Our target is a condensation domain-containing protein from Streptomyces sp. NRRL S-118: PAEESSGGPAEVSGRVGLTPIQEWFFSEHTVAPDHYGMSAQVELAPDTDTALLERALGAVVAHHDALRMRYTRDGGTWLQEYGDADAGGQRLTVRDLSALADDERDAALHEAALAAQRSLDLASGTVVKGVFFRLGPSRLPRLFLAVHHLVM

We start from this 92-residue minibinder: GRYLLLIFFFDDDDDDDDDPLLFVLFNADTDEPVMAAININIDDDDLSVEFDSETGTVTVTFRGTTETLTADSPFEASADDNGILIAGFFRN

Co-folded model of the target and the binder:
Amino acid sequence: PAEESSGGPAEVSGRVGLTPIQEWFFSEHTVAPDHYGMSAQVELAPDTDTALLERALGAVVAHHDALRMRYTRDGGTWLQEYGDADAGGQRLTVRDLSALADDERDAALHEAALAAQRSLDLASGTVVKGVFFRLGPSRLPRLFLAVHHLVM
Amino acid sequence: GRYLLLIFFFDDDDDDDDDPLLFVLFNADTDEPVMAAININIDDDDLSVEFDSETGTVTVTFRGTTETLTADSPFEASADDNGILIAGFFRN
Repeated sequence: PAEESSGGPAEVSGRVGLTPIQEWFFSEHTVAPDHYGMSAQVELAPDTDTALLERALGAVVAHHDALRMRYTRDGGTWLQEYGDADAGGQRLTVRDLSALADDERDAALHEAALAAQRSLDLASGTVVKGVFFRLGPSRLPRLFLAVHHLVM
Repeated sequence: GRYLLLIFFFDDDDDDDDDPLLFVLFNADTDEPVMAAININIDDDDLSVEFDSETGTVTVTFRGTTETLTADSPFEASADDNGILIAGFFRN
């Protein structure tokens, strides 16, 4: 008999089963699971190339299948599926706060960081979001980064 | 060449052994990632970073590949109770 490969054509499924940790997460966070993320801030050089920064963040997403997943609820069950290559949309927002007074600037930073974390969206696959803040000539710019807990 | 290095180590004061890490070394001249990882367990992974603030030199080793970089402009690295952060532009 002729030797034939038994593997056949590989099929790429859009759907991926949840891990036990992912199942646990959804069982614990039944209200607004989109907003559960971790965040950090770091100061950057004044001449930071923000277009380069956005492409670097995109490279992280492109290297990891978990970061391209999207999650939707079907009845009582959560589904994980591969998203499109550009899932998650814009990964870096630039906010220029240099015209604000110091105490207004700190409040604006806090509100923008909270908004960035609230912009995480499991259904669209937005699980990483950055905000680059320009803080005037006397303060270094700052990068805020939020990452959804589910992909951590 | 010119590089962007981002290391975001989130110290989740949880009892879990996981130490979340977002890491990218990105070649700004070729527009390609050289190293990239997320959700790495530092204890189990081959990532090491050494920084010498006197010379502005950072050495990154990831999965057997080592790059030694020199700061291209002023940058800040921070370590506090919430984690370790390095972000800046470098060259070799």

The site spans a helical face of the target, from Leu52 to Leu67, and neighboring strands carrying Met38, Val42 and Leu145, with Met152 in a loop. The binder covers this largely hydrophobic surface with its strands. Every structure and binding verdict here comes from prediction, not measurement.

## Glycine at 39

With p.Asn39Gly installed, we predict a far inferior binder. Asn39, on the binder's third strand, rests against the target's Met152 and hydrogen bonds to its backbone. Glycine has no side chain for either job, and the mutant finds no reliable placement.

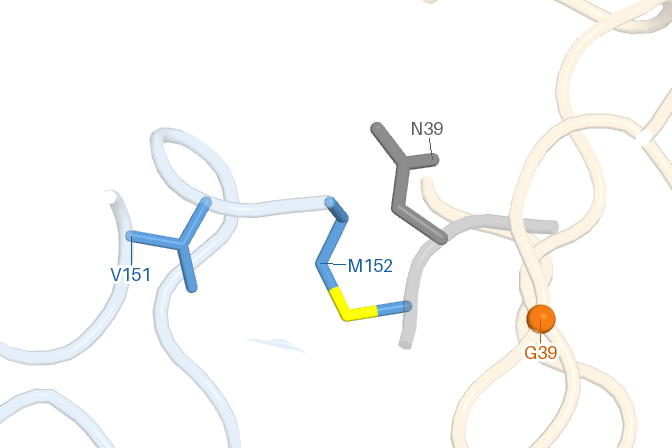
Here p.Asn39Gly is overlaid on the earlier pose by Val151 and Met152, with the old side chain gray, the new orange and target residues blue. Only one of the repeated predictions is pictured each time, with dashes for its possible hydrogen bonds; only those that persist from model to model count as bonds in the text.

## Positions 37 and 88

The complex bearing p.Ala37Ile + p.Gly88Ser is likely far looser than with the current lead. These strand positions only graze the target's His64 and Leu44, respectively. Added bulk may crowd the interface or the fold, but without a trustworthy pose we cannot say.

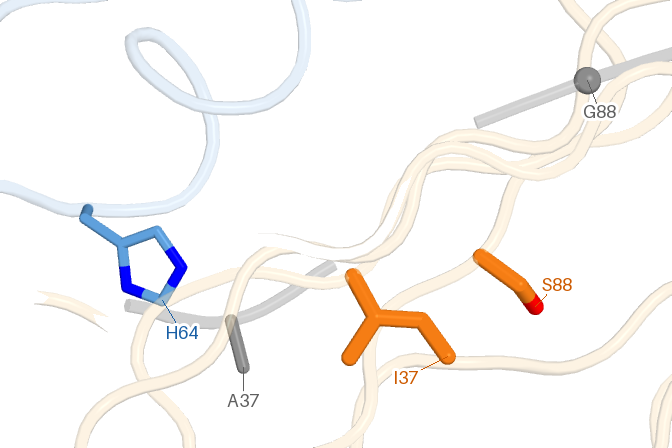
We see p.Ala37Ile + p.Gly88Ser overlaid on the earlier pose, with the target's His64.

## Tyrosine at 39

The p.Asn39Tyr mutant is expected to bind far less avidly than the current lead, and again no convincing pose emerges. With both glycine and a large ring disfavored, the spot beside the target's Met152 seems to suit a compact polar group.

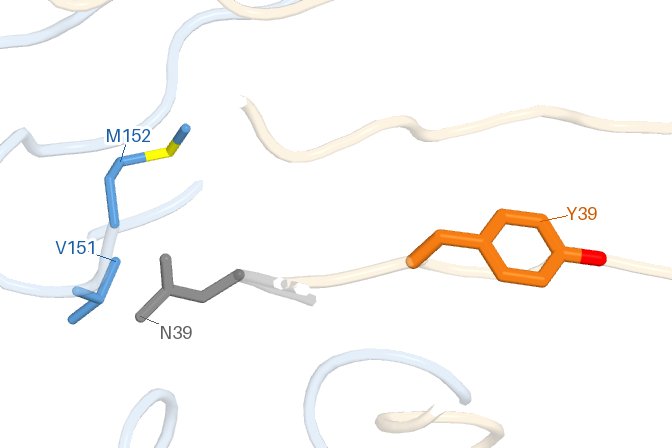
This is p.Asn39Tyr on the earlier pose, beside the target's Val151 and Met152.

## Positions 24 and 73

Modeling suggests that p.Val24Leu + p.Ser73Gly leaves binding about unchanged. The longer leucine, on strand two, keeps the target's Val60 and reaches Ala56, while loop position 73 loses a faint touch on Ala45. But the binder's Leu4 and Leu6 leave the target's Leu53, so gains and losses may cancel. We keep the starting design.

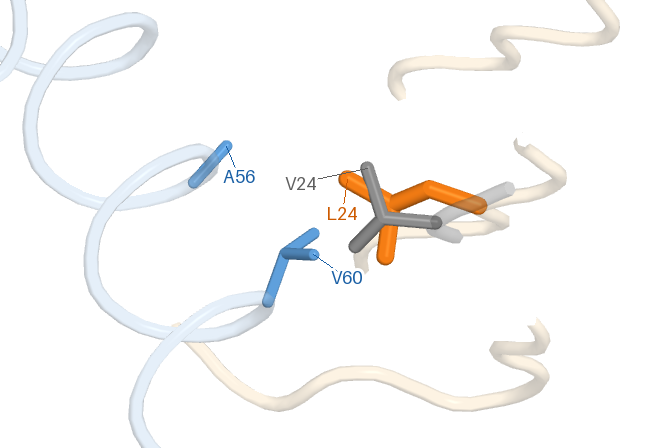
The view shows p.Val24Leu with the target's Ala56 and Val60.

## Positions 8 and 28

With p.Phe8Leu + p.Ala28Asn, predicted affinity falls sharply. The binder's Phe8, on strand one, lies across the target's Ala40, Val42, Leu143 and Leu145, and its loop residue Ala28 meets Leu52. Leucine's shorter reach or asparagine's polarity could be responsible, but the mutant gives no dependable pose to inspect.

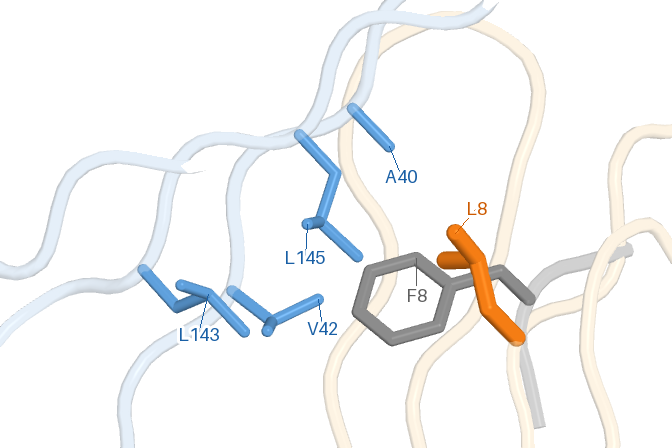
Here is p.Phe8Leu among the target's Ala40, Val42, Leu143 and Leu145.

## Proline at 36

With p.Ala36Pro, we expect an inferior binder. Both residues lie against the target's His63, so contacts do not explain it. Proline's constrained backbone may sit poorly in strand three.

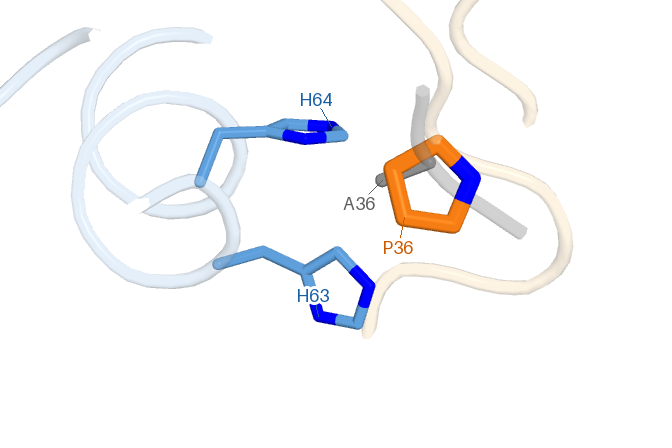
We see p.Ala36Pro beside the target's His63 and His64.

## Position 12

The p.Asp12Phe complex is likely much looser than with the current lead. This loop aspartate only brushes the target's Met38. A greasy ring might seem a natural partner for methionine, yet no credible pose forms, perhaps because the loop is disturbed.

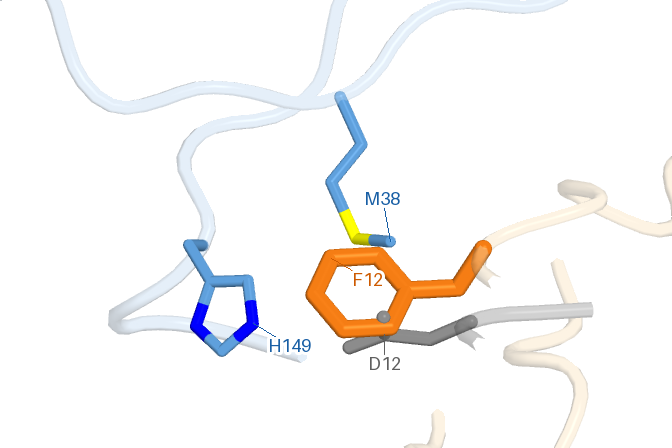
This is p.Asp12Phe near the target's Met38 and His149.

## Positions 8 and 16

The p.Phe8Met + p.Asp16Pro mutant is predicted to bind more avidly, and it becomes the current lead. Met8 keeps the target's Ala40, Val42 and Leu145, trading Leu143 for Gln41. Its flexible, unbranched chain may fit where leucine's might not. Position 16 has no lasting contact before or after, but proline could stiffen that loop, and the binder's nearby Asp14 gains a hydrogen bond to the target's Tyr36. Either mutation could matter.

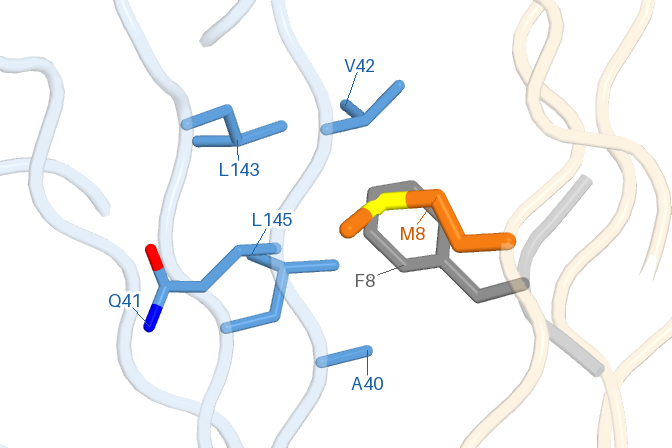
Here p.Phe8Met appears with the target's Ala40, Gln41, Val42, Leu143 and Leu145.

## Positions 11 and 36

The modeled complex suggests that p.Asp11Pro + p.Ala36Ser tightens binding, so we carry both forward. Where alanine only skims the target's His64, serine's hydroxyl makes a hydrogen bond, without proline's backbone constraint. Loop position 11 gives up slight contact with the target's Met38 and Ser39. The pose also shifts, sliding the binder's Met8 onto the target's Ser39 and Val147, so the new bond cannot take sole credit.

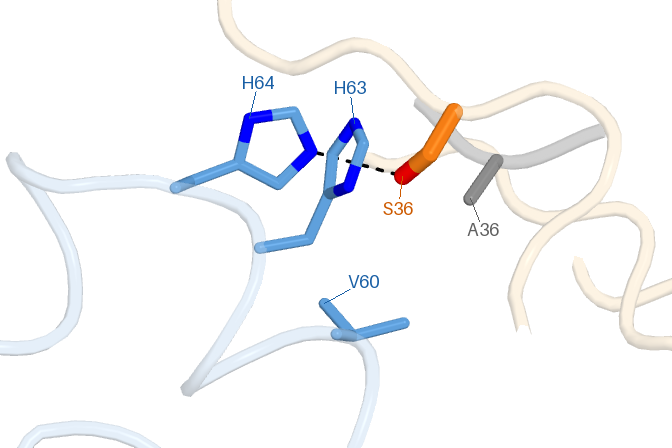
The view shows p.Ala36Ser with the target's Val60, His63 and His64.

## Isoleucine at 39

With p.Asn39Ile, computed affinity drops far below the current lead's. Contact with the target's Met152 disappears and the binder repositions. Asparagine's hydrogen bond is already absent in this lead, so its shape or its role in the fold may explain why it outdoes glycine, tyrosine and isoleucine.

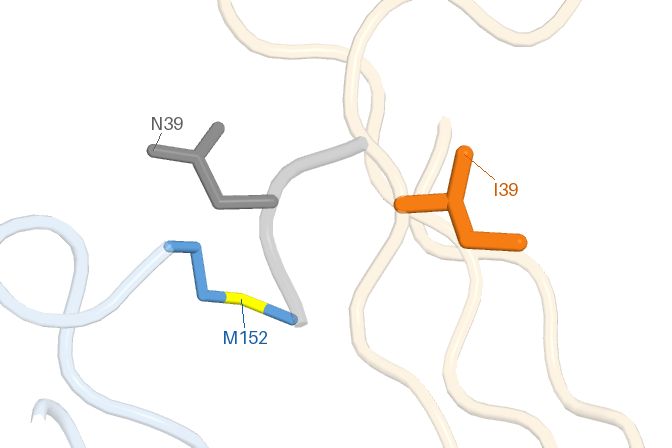
We see p.Asn39Ile and the target's Met152.

## Positions 10 and 37

With p.Phe10Leu + p.Ala37Gly, we predict a roughly equivalent binder, and the current lead stays. On strand one, leucine holds the target's Met38 and Met152 but loses Ser39, while position 37 still just grazes His64. The binder's Leu21 picks up the target's Val147 and Met152, perhaps compensating.

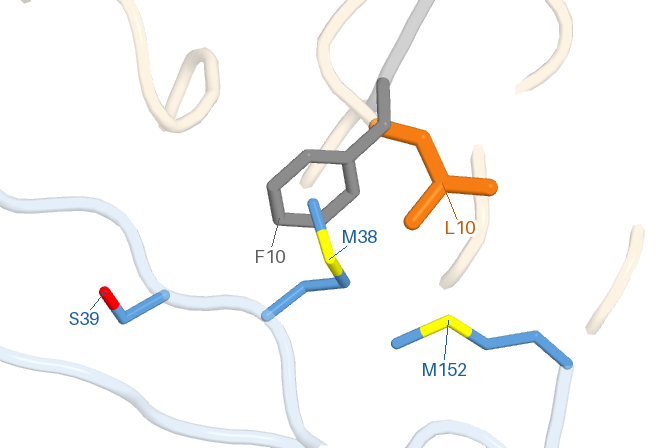
This is p.Phe10Leu with the target's Met38, Ser39 and Met152.

## Positions 26 and 84

The complex bearing p.Phe26Leu + p.Ile84Val is likely looser than with the current lead. The binder's Phe26, on strand two, spreads over the target helix at Leu52, Arg55, Ala56 and Ala59, whereas leucine reaches only Ala56. Position 84 hardly meets the target's Ala40 either way, making the lost ring the likelier, though unisolated, cause.

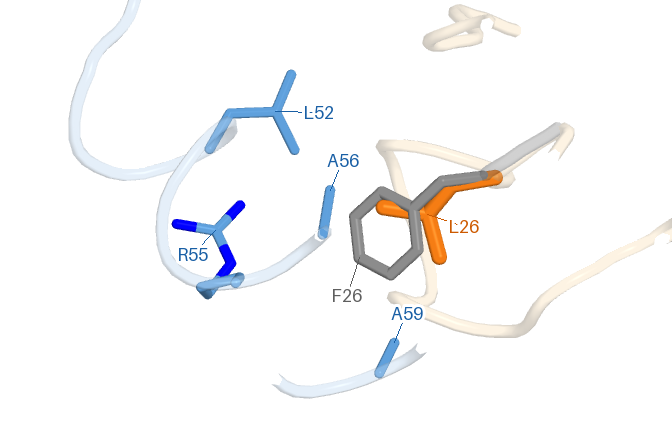
Here p.Phe26Leu faces the target's Leu52, Arg55, Ala56 and Ala59.

## Position 89

The p.Phe89Met mutant is expected to bind much as the current lead does, and is not retained. On strand eight, methionine loses the target's Thr48 but keeps Leu52, suggesting that a hydrophobic chain suffices here.

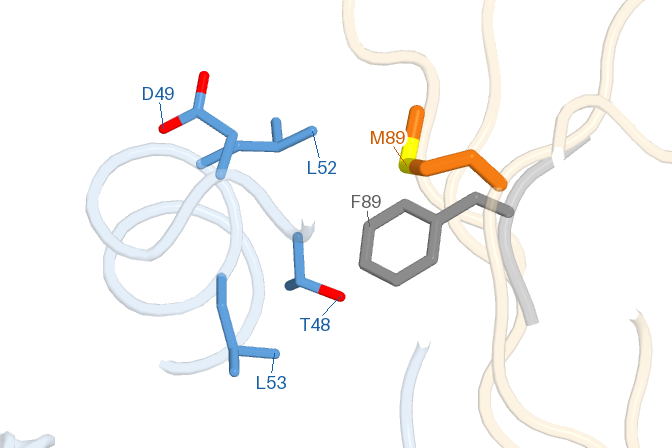
We see p.Phe89Met near the target's Thr48, Asp49, Leu52 and Leu53.

## Positions 76 and 78

Modeling suggests that p.Glu76Arg + p.Ser78Asp barely alters binding, so the current lead stands. On strand seven, arginine lies against the target's Glu43 as glutamate does, without a salt bridge. Asp78 does form one, with the target's Arg142, but loses serine's hydrogen bond to the Gln41 backbone. That may be an even trade.

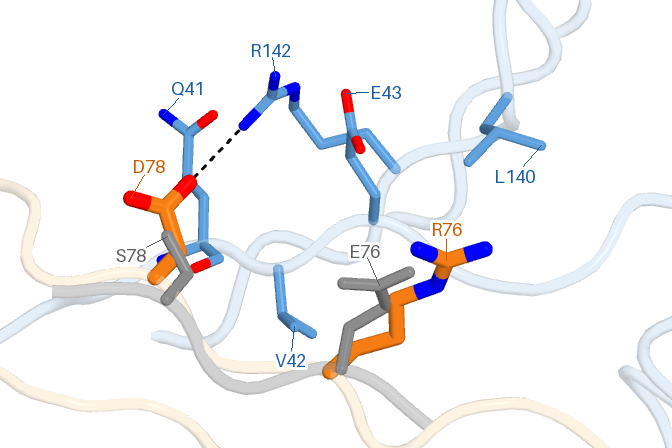
This is p.Glu76Arg + p.Ser78Asp with the target's Gln41, Val42, Glu43 and Arg142.

## Position 20

With p.Pro20Gly, predicted affinity rises, giving us a new current lead. Proline, on strand two, rests on the target's Met38 and Met152, which glycine scarcely reaches. But the pose shifts: the binder's Arg2 and Leu4 gain the target's Leu52, and its Met8 returns to Ala40. A freer backbone may let the whole sheet settle better.

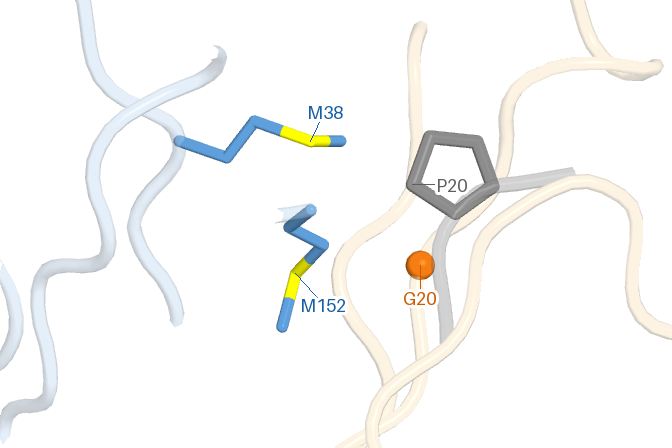
Here p.Pro20Gly sits by the target's Met38 and Met152.

## Positions 21 and 40

With p.Leu21Lys + p.Ile40Glu, we expect a far inferior binder. Position 21, on strand two, only brushes the target's Met152 before and after. On strand three, Ile40 nestles against that methionine, while glutamate loses it, and the pose moves. Charges probably suit this greasy corner poorly, though we cannot separate the mutations.

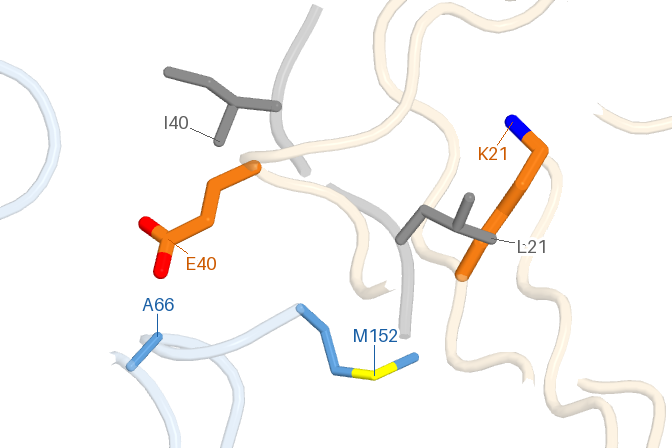
We see p.Leu21Lys + p.Ile40Glu near the target's Ala66 and Met152, with the old binder overlaid on the new pose.

## Alanine at 21

The p.Leu21Ala complex is likely far looser than with the current lead. Both residues merely graze the target's Met152, so direct contact explains little. Elsewhere, the binder's Arg2 and Leu4 lose the target's Leu52, and its Leu22 loses Val60. Leu21 may support the binder's own structure, which would also fit the lysine result.

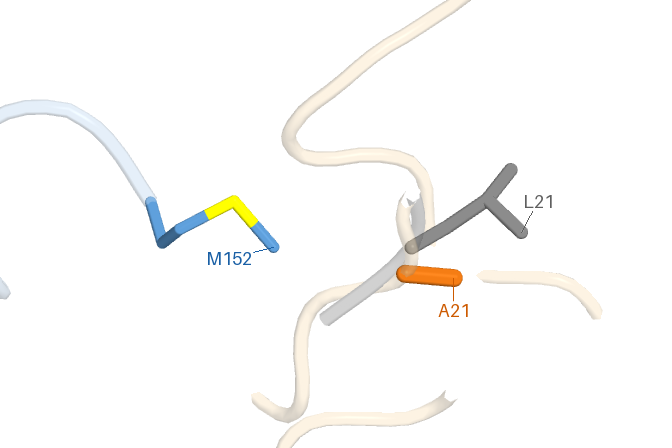
This is p.Leu21Ala beside the target's Met152.

## What the target wants

Our best design carries p.Phe8Met + p.Asp11Pro + p.Asp16Pro + p.Pro20Gly + p.Ala36Ser and is predicted to bind far better than the start: GRYLLLIMFFPDDDDPDDDGLLFVLFNADTDEPVMSAININIDDDDLSVEFDSETGTVTVTFRGTTETLTADSPFEASADDNGILIAGFFRN

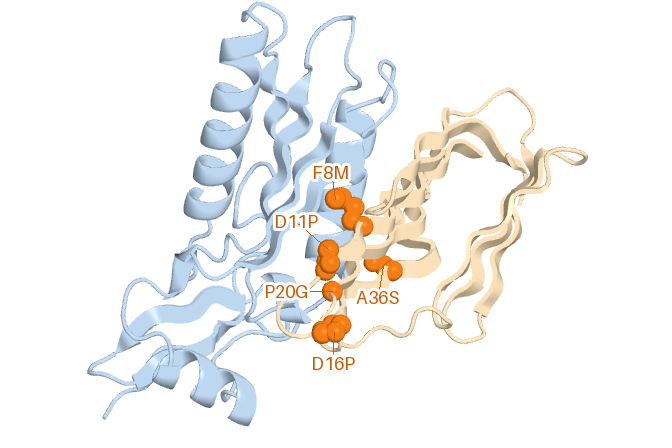
The whole final complex shows the target in pale blue, the binder in pale orange and the changed side chains as orange spheres.

The predictions favor broad hydrophobic coverage. The binder's Met8 and Phe10 cover the target's strands, with leucine apparently tolerated at 10. Phe26 appears to need its ring to span the helix, alongside Leu22 and Val24 on the target's Val60, while the binder's Ile38 and Ile40 meet the target's Met152. Polar partners complete the modeled interface: binder Ser36 with target His64, Asp31 with Arg55, and Arg2 with Asp49.

Within the binder, the predictions also favor glycine at 20, leucine at 21 and asparagine at 39, whose value direct contacts do not fully explain. The loop prolines at 11 and 16 come with improvements but are never tested alone. What the models discourage is proline at 36, phenylalanine at 12, and charges introduced together at 21 and 40, beside the target's Met152.